# Substitutions in an antibody Fv modelled against a DUF7553 family protein

The starting design was an antibody Fv modelled on a mostly helical face of a DUF7553 family protein from Haloarculaceae. All structures and effects described here were predicted, and no binding measurements contributed. Residues are numbered sequentially along each chain, without an antibody numbering scheme.

Target sequence: MASRLAIARDAVQTASERTDDPTVHEQCQSIVQALSGLAGEETLDDDVREGDRLEQLEHQLVKLGDQTDGVVQRQLSVARDNIDRFRQERAPDWESDSQ

Starting design: VH: QVQLQQSGPGLVKPSGTLSLTCAVSGASITGGYEPSWVRQSPGRGLEWIGGIYAGGYAVYSPSLKSRVTMSVDQPKNQFSLHLTSVTAADTAVYYCAREEEAFDYWGQGTLVTVSS VL: DIQLTQSPSSLSVSVGDRVTITCRASQAIKKSLAWYQQKPGKAPKLLLYAASKLQSGVPSRFSGSGSGTDFTLTISSLQPEDFATYYCQHYSKYFFFGGGTKVEIK

Predicted complex (target, then binder):
Amino acid sequence: MASRLAIARDAVQTASERTDDPTVHEQCQSIVQALSGLAGEETLDDDVREGDRLEQLEHQLVKLGDQTDGVVQRQLSVARDNIDRFRQERAPDWESDSQ
Amino acid sequence: QVQLQQSGPGLVKPSGTLSLTCAVSGASITGGYEPSWVRQSPGRGLEWIGGIYAGGYAVYSPSLKSRVTMSVDQPKNQFSLHLTSVTAADTAVYYCAREEEAFDYWGQGTLVTVSS
Amino acid sequence: DIQLTQSPSSLSVSVGDRVTITCRASQAIKKSLAWYQQKPGKAPKLLLYAASKLQSGVPSRFSGSGSGTDFTLTISSLQPEDFATYYCQHYSKYFFFGGGTKVEIK
Repeated sequence: MASRLAIARDAVQTASERTDDPTVHEQCQSIVQALSGLAGEETLDDDVREGDRLEQLEHQLVKLGDQTDGVVQRQLSVARDNIDRFRQERAPDWESDSQ
Repeated sequence: QVQLQQSGPGLVKPSGTLSLTCAVSGASITGGYEPSWVRQSPGRGLEWIGGIYAGGYAVYSPSLKSRVTMSVDQPKNQFSLHLTSVTAADTAVYYCAREEEAFDYWGQGTLVTVSS
Repeated sequence: DIQLTQSPSSLSVSVGDRVTITCRASQAIKKSLAWYQQKPGKAPKLLLYAASKLQSGVPSRFSGSGSGTDFTLTISSLQPEDFATYYCQHYSKYFFFGGGTKVEIK
């Protein structure tokens, strides 16, 4: 569980280090900070807020992916993949029955 | 200077497991680069197999996904390839490579022959 | 999956010739395309990335252009050490290689 968000954080950190676009760098650092907070939390009493926050981060990553190319874009794709898998593993039972 | 040194057996029996290791020197395997394996054969040319991060997250080629696993040994600065249920179609030269923008460093290559 | 079609599959040329190799993607890709040179018995060597950016240490007679689906590698004046096979490659979540173009002496 925590390893997926940690992998996503590390991928966004790599993207921030590899980009030469200051705006992309700044946005990546903000996402790294948000993922670091979520990866360190073990409580589940805010599952709805966690889901909303993760969905917001996924939207930010899609936008950044559209603005980037090459290794930066691929790292952002890795981050999205791990966030998506994390959310799927925590989905309600009715959602886990769909393909 | 970054160097990738491959090791592993060059002969594998059909239905067996192909296992190769790549040792990285001159850079940390945890330095944000994506270690990968690529193979080359006359029938399929160059074919990317997969890549792995230091945390153990891997992305595999869809065509090989069911038979491939990769692993990282951070203390030894090494990463490894395992391909199961091999056939003659898996005979190829196998390369490890490191991706920064594209594959900028390559191992020396290992010819692996699948033969009885 | 993205297929990369290189043309020609081979060509015979002389030292000093201008060489043009094309790579066509089956669907639009931005500029995430690389070119490699490979000599027999050796690993591929990266020449260009991001369609047109020259890798460090690669001679300036090599250049690349294109975006979307059509990409070109050009060698402005072929040298004896340039006889080799050239591969294009798209890199995204997955990596795809072209079939190669063999550049051989006439």

Target R74 formed salt bridges with heavy-chain E34 and E99, hydrogen-bonded to the backbone of light-chain S92 and lay against light-chain F95. In CDR-H2, heavy-chain Y53 contacted target Q75 and V78, while Y57 covered target I7, V78 and N82 and hydrogen-bonded to D81. Heavy-chain Y33 and the backbone of E100 met target R18. Light-chain K30, K31, S32 and Y91 held the target's D66 to G70 stretch, where a helix gives way to a loop.

## Heavy-chain E99->N and light-chain K93->Y

Predicted affinity was higher with E99->N and K93->Y than for the starting design. In CDR-H3, N99 gave up the salt bridge to target R74. In CDR-L3, Y93 rested on target S77 and V78, where lysine had made only glancing contact, and heavy-chain E34 gained a hydrogen bond to target Q75. The added packing may have outweighed the lost charge pair. This candidate became the current lead.

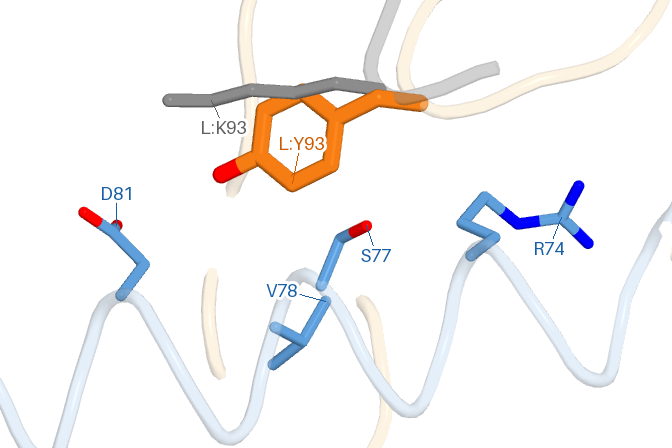
Light-chain K93->Y beside target R74, S77, V78 and D81, with the old side chain gray, the new one orange and target residues blue. Only one of the repeated predictions is pictured each time, with dashes for its possible hydrogen bonds; the text follows the consensus of the predictions, so the two can differ.

## Heavy-chain E34->G with light-chain Y93->G and F95->M

The candidate carrying E34->G, Y93->G and F95->M scored far below the current lead. It could not be placed reliably on the target, so its contacts are unknown. The glycines removed the carboxylate paired with target R74 and the ring lying on S77 and V78, either of which could have mattered.

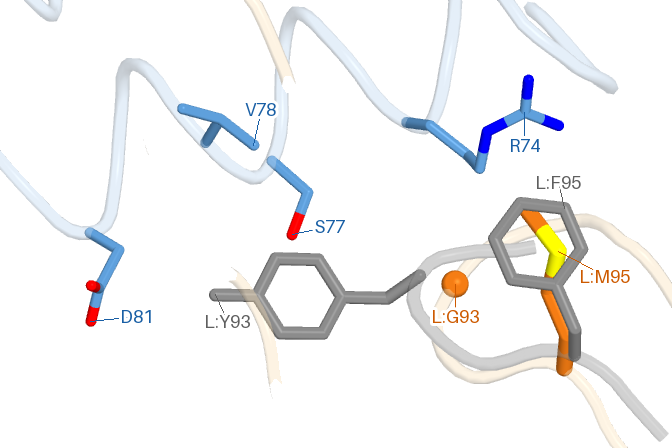
Light-chain Y93->G and F95->M with target R74, S77, V78 and D81.

## Heavy-chain G32->P and light-chain S92->N

Together, G32->P and S92->N were expected to hurt considerably. Proline, which has no backbone NH and restricts loop shape, lost the backbone hydrogen bond from G32 to target R18. N92 traded a backbone bond to target R74 for contact with Q73, and light-chain K31 and S32 lost hydrogen bonds to target D69. Both edges of the interface appeared to loosen.

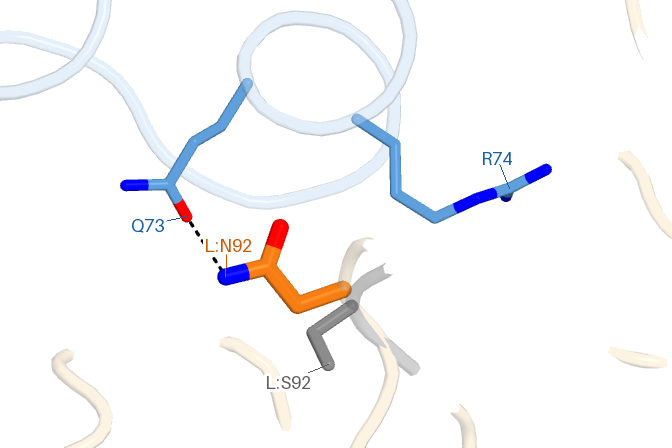
Light-chain S92->N near target Q73 and R74.

## Heavy-chain A54->Y and E100->D

Predicted affinity was much lower with A54->Y and E100->D. Alanine had fitted against target D10 and A11, whereas the larger tyrosine lay on T14. D100 gained a salt bridge to target R18 and a backbone hydrogen bond to R74, but light-chain K31 and S32 lost bonds to target D69. The ring's bulk may have disturbed the fit.

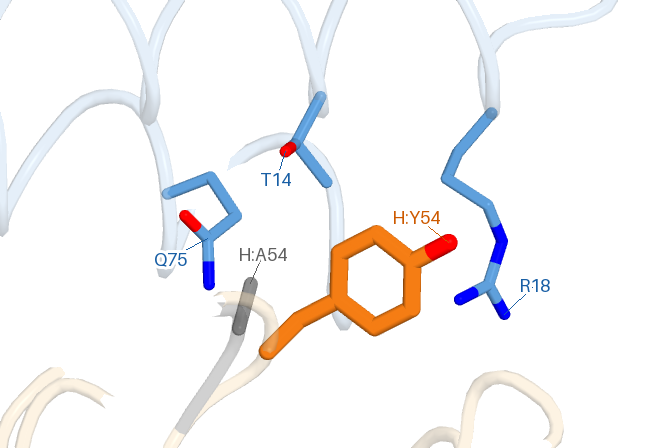
Heavy-chain A54->Y with target T14, R18 and Q75, the old binder overlaid on the new pose.

## Heavy-chain Y53->L and light-chain F95->M

The pair Y53->L and F95->M was expected to reduce affinity. Leucine kept the tyrosine's contact with target V78 but not with R74, and heavy-chain E34 lost its hydrogen bond to target Q75. M95 still lay against target R74. Leucine probably covered this mixed polar and nonpolar patch less well than a ring.

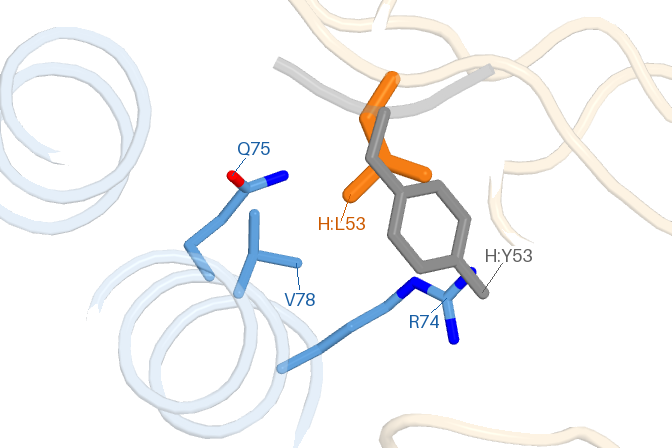
Heavy-chain Y53->L facing target R74, Q75 and V78.

## Heavy-chain E100->K and light-chain S92->N

With E100->K and S92->N, the candidate scored below the current lead. K100 lost the backbone hydrogen bond to target R18 and only grazed R18, V71 and R74. A positive charge was probably a poor match for these arginines. N92 again exchanged its backbone bond to target R74 for a hydrogen bond to Q73.

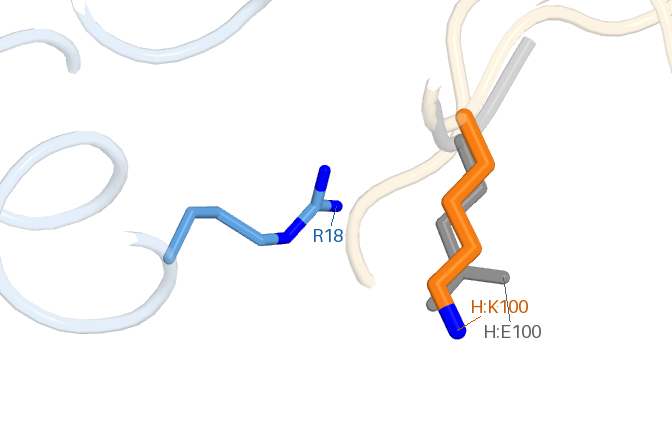
Heavy-chain E100->K next to target R18.

## Heavy-chain E100->D and light-chain F95->M

Combining E100->D with F95->M lowered predicted affinity. The shorter acid again formed a salt bridge with target R18 and a backbone hydrogen bond to R74, while methionine preserved the phenylalanine's contact with R74. These contacts looked favorable and did not explain the decline.

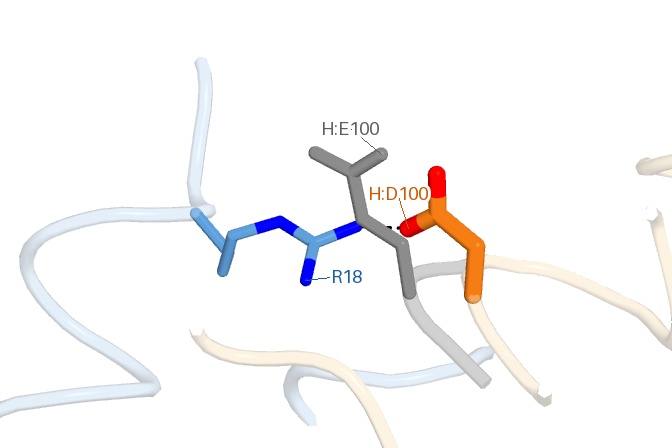
Heavy-chain E100->D next to target R18.

## Heavy-chain G55->R and E100->D with light-chain Y91->T

The substitutions G55->R, E100->D and Y91->T were jointly expected to enhance affinity. Glycine had scarcely reached the target's first helix, but R55 lay along A6 and I7 and formed a salt bridge with D10. Arginine suits such a site, with an aliphatic stem for packing and a charged tip. D100 paired with target R18, and T91 replaced ring contact on target G70 with a backbone hydrogen bond to R74.

Since E100->D had also appeared in weaker candidates, the gain plausibly depended on its partners, although neither was isolated. All three substitutions were carried into the new lead.

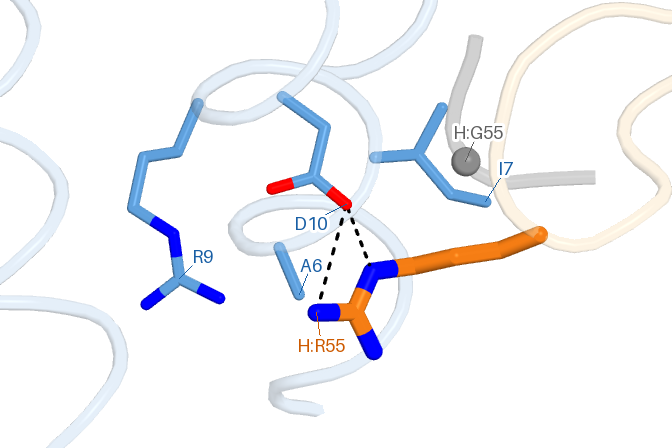
Heavy-chain G55->R with target A6, I7, R9 and D10.

## Heavy-chain E34->G and D100->M

Introducing E34->G and D100->M was expected to reduce affinity sharply. G34 made no stable contact, forfeiting the salt bridge to target R74 and the hydrogen bond to Q75. M100 kept its backbone bond to target R74 but could not pair with R18. New packing by heavy-chain Y33 on target T14, R18 and V71 apparently did not make up for the missing acids.

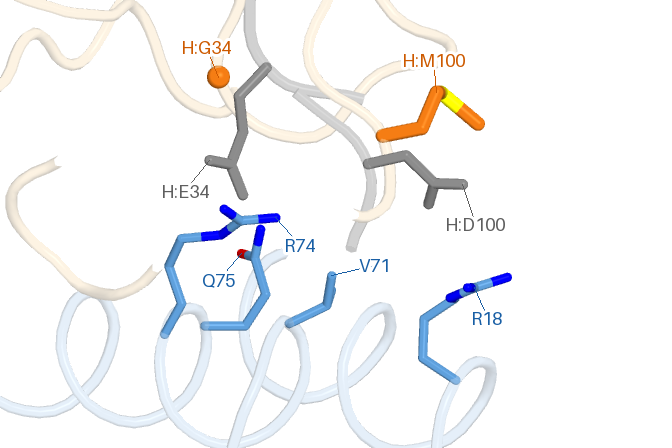
Heavy-chain D100->M and E34->G with target R18, V71, R74 and Q75.

## Heavy-chain Y53->S and light-chain T91->R

The Y53->S and T91->R candidate scored well below the current lead. Serine lost the ring's hold on target Q75 and V78, and R91 brought a positive charge close to target R74 in place of a backbone hydrogen bond. The Fv shifted, and heavy-chain R55 and Y57 lost packing on the target helices. Lost surface and charge repulsion could both have contributed.

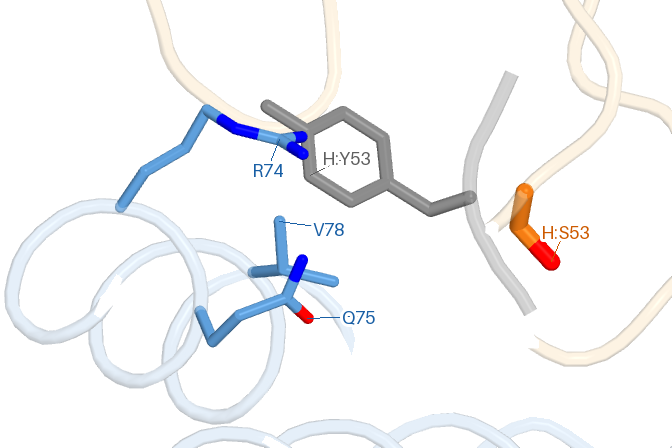
Heavy-chain Y53->S facing target R74, Q75 and V78.

## Heavy-chain Y53->R and R55->Y with light-chain S32->T

Predicted affinity fell steeply with Y53->R, R55->Y and S32->T. The binding position was too uncertain to assign contacts. The substitutions removed the ring on target Q75 and V78 and the charge partner of D10, and added a branch to the serine bonded to target G70's backbone. Their separate effects remained unresolved.

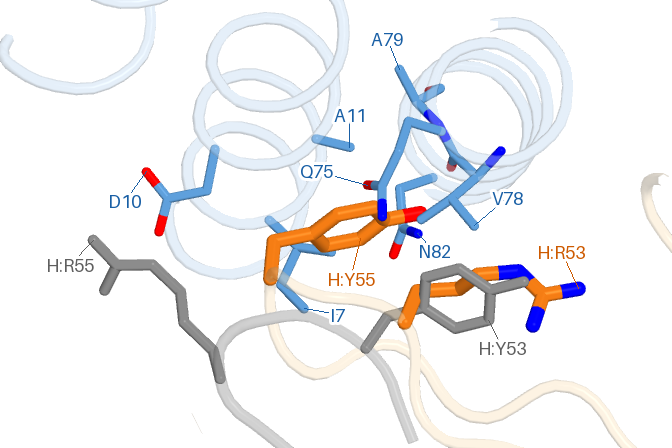
Heavy-chain R55->Y and Y53->R overlaid on the earlier design's pose, with target I7, D10, A11, Q75, V78, A79 and N82.

## Heavy-chain E34->R and R55->F with light-chain S32->N

The set E34->R, R55->F and S32->N was expected to hurt substantially. R34 reversed the charge that had paired with target R74 and merely brushed T14 and Q75. F55 lost the salt bridge to target D10 and hardly reached I7. N32 kept the bond to target G70's backbone and added one to Q73, so the broken charge pairs were the likelier cause.

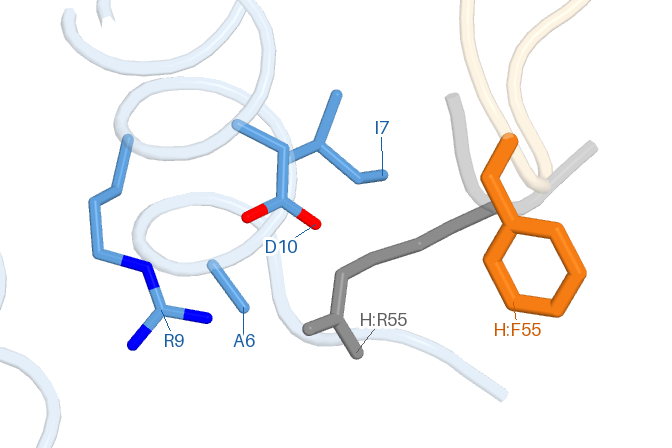
Heavy-chain R55->F with target A6, I7, R9 and D10.

## Heavy-chain Y53->M and light-chain S92->K

Y53->M with S92->K gave a far lower predicted affinity. Methionine retained contact with target V78 but not Q75, and K92 lay against target Q73 without the serine's hydrogen bond. Light-chain K30 and S32 also lost contacts with target D69 and G70. As with leucine, a nonpolar side chain seemed to replace only part of what Y53 provided.

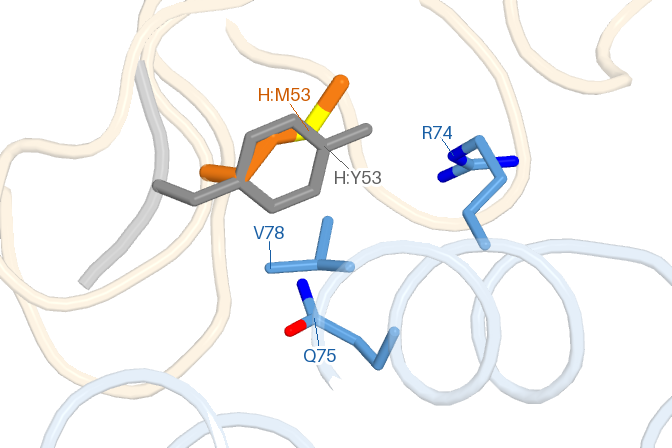
Heavy-chain Y53->M facing target R74, Q75 and V78.

## Heavy-chain Y53->R and Y57->N

The candidate with Y53->R and Y57->N scored far below the current lead. No dependable binding arrangement emerged. Both tyrosines had lain on target V78, and Y57 had also reached I7, D81 and N82. Polar replacements presumably covered this partly hydrophobic surface poorly.

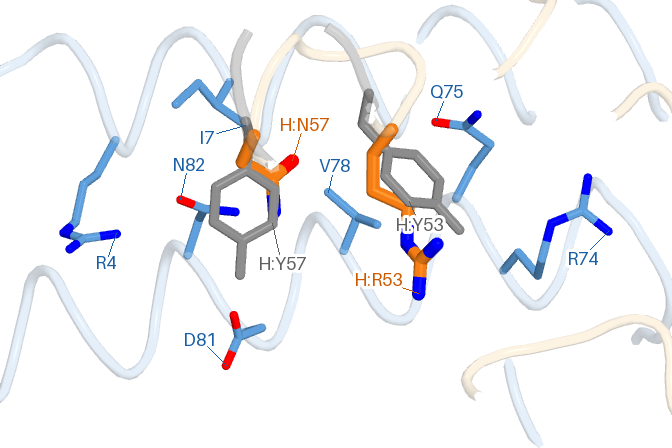
Heavy-chain Y57->N and Y53->R overlaid on the earlier design's pose, with target R4, I7, R74, Q75, V78, D81 and N82.

## Heavy-chain A54->K and light-chain F95->W

Predicted affinity was essentially unchanged by A54->K and F95->W. Where alanine had made only faint contact, K54 lay against target D10 and hydrogen-bonded to T14. W95 stayed on target R74, while light-chain Y93 lost contact with target V78. Gains and losses may have cancelled, and the current lead was retained.

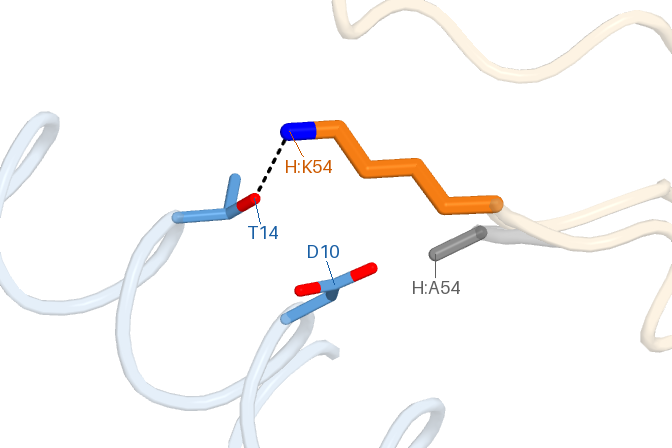
Heavy-chain A54->K near target D10 and T14.

## Light-chain Y93->K and F95->Q

Together, Y93->K and F95->Q were expected to help. The restored lysine gave up packing on target S77 and V78 for a salt bridge with D81, which it had not formed in the starting design. Q95 made little contact with target R74, and heavy-chain Y57 lost its hydrogen bond to target D81. The new charge pair may have driven the gain, which would make the best residue at light-chain 93 dependent on its surroundings. This candidate became the current lead.

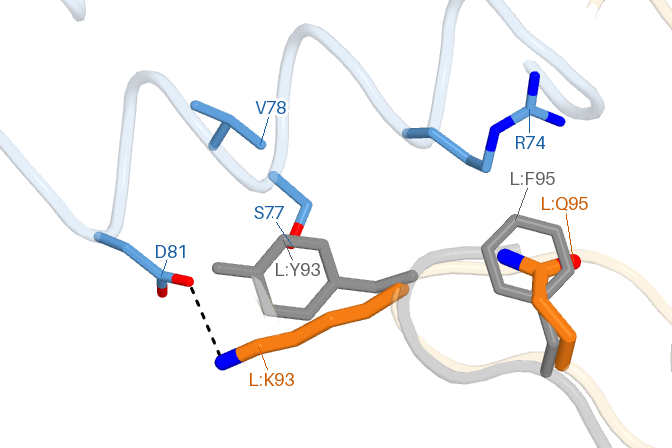
Light-chain Y93->K and F95->Q with target R74, S77, V78 and D81.

## Heavy-chain Y53->N and light-chain K30->F

The substitutions Y53->N and K30->F were expected to reduce affinity greatly. The candidate's placement on the target was unreliable. Asparagine lacked the ring that had spanned target R74, Q75 and V78, and phenylalanine's side chain could not reproduce lysine's hydrogen bonds to the backbone of target D66 and T68. Either loss could have been responsible.

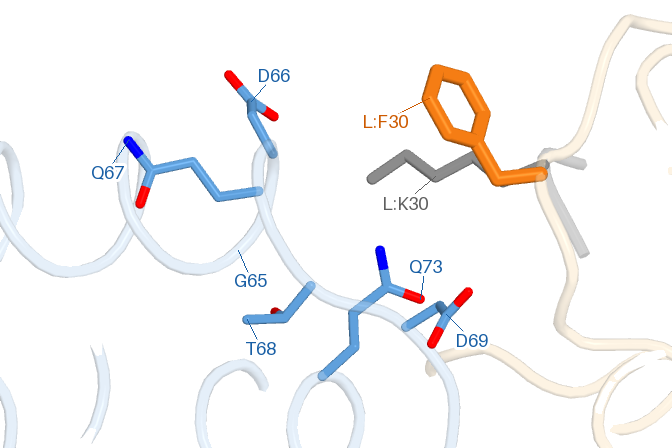
Light-chain K30->F overlaid on the earlier design's pose, with target G65, D66, Q67, T68, D69 and Q73.

## The resulting design

The best design was the candidate formed by light-chain Y93->K and F95->Q. It scored far above the starting design, and its interface was predicted with confidence. Relative to the start, it carried heavy-chain G55->R, E99->N and E100->D and light-chain Y91->T and F95->Q, with light-chain 93 back to lysine.

Final design: VH: QVQLQQSGPGLVKPSGTLSLTCAVSGASITGGYEPSWVRQSPGRGLEWIGGIYARGYAVYSPSLKSRVTMSVDQPKNQFSLHLTSVTAADTAVYYCARNDEAFDYWGQGTLVTVSS VL: DIQLTQSPSSLSVSVGDRVTITCRASQAIKKSLAWYQQKPGKAPKLLLYAASKLQSGVPSRFSGSGSGTDFTLTISSLQPEDFATYYCQHTSKYQFFGGGTKVEIK

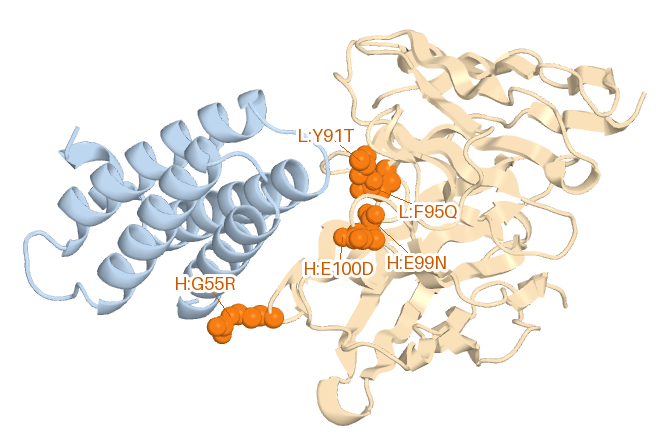
The whole final complex, with the target pale blue, the binder pale orange and side chains that differ from the start as orange spheres.

## What the predictions favored against this target

The predictions favored complementary charges around an aromatic core. Acids at heavy-chain 34 and 100 paired with target R74 and R18, while heavy-chain R55 and light-chain K93 paired with target D10 and D81. Heavy-chain Y53 and Y57 covered target V78 and its neighbors, and light-chain K30 donated hydrogen bonds to the target backbone at D66 and T68. Heavy-chain 99 did not need an acid, nor light-chain 95 a ring. Heavy-chain K65 remained near target R85, a like-charge pairing that was never tested.

Every candidate that replaced heavy-chain E34 or Y53, or light-chain S92, had lower predicted affinity, although each also carried other substitutions. With that caveat, the predictions favored keeping those residues and avoiding positive charge at heavy-chain 34 or 100 and light-chain 91, near the target's arginines.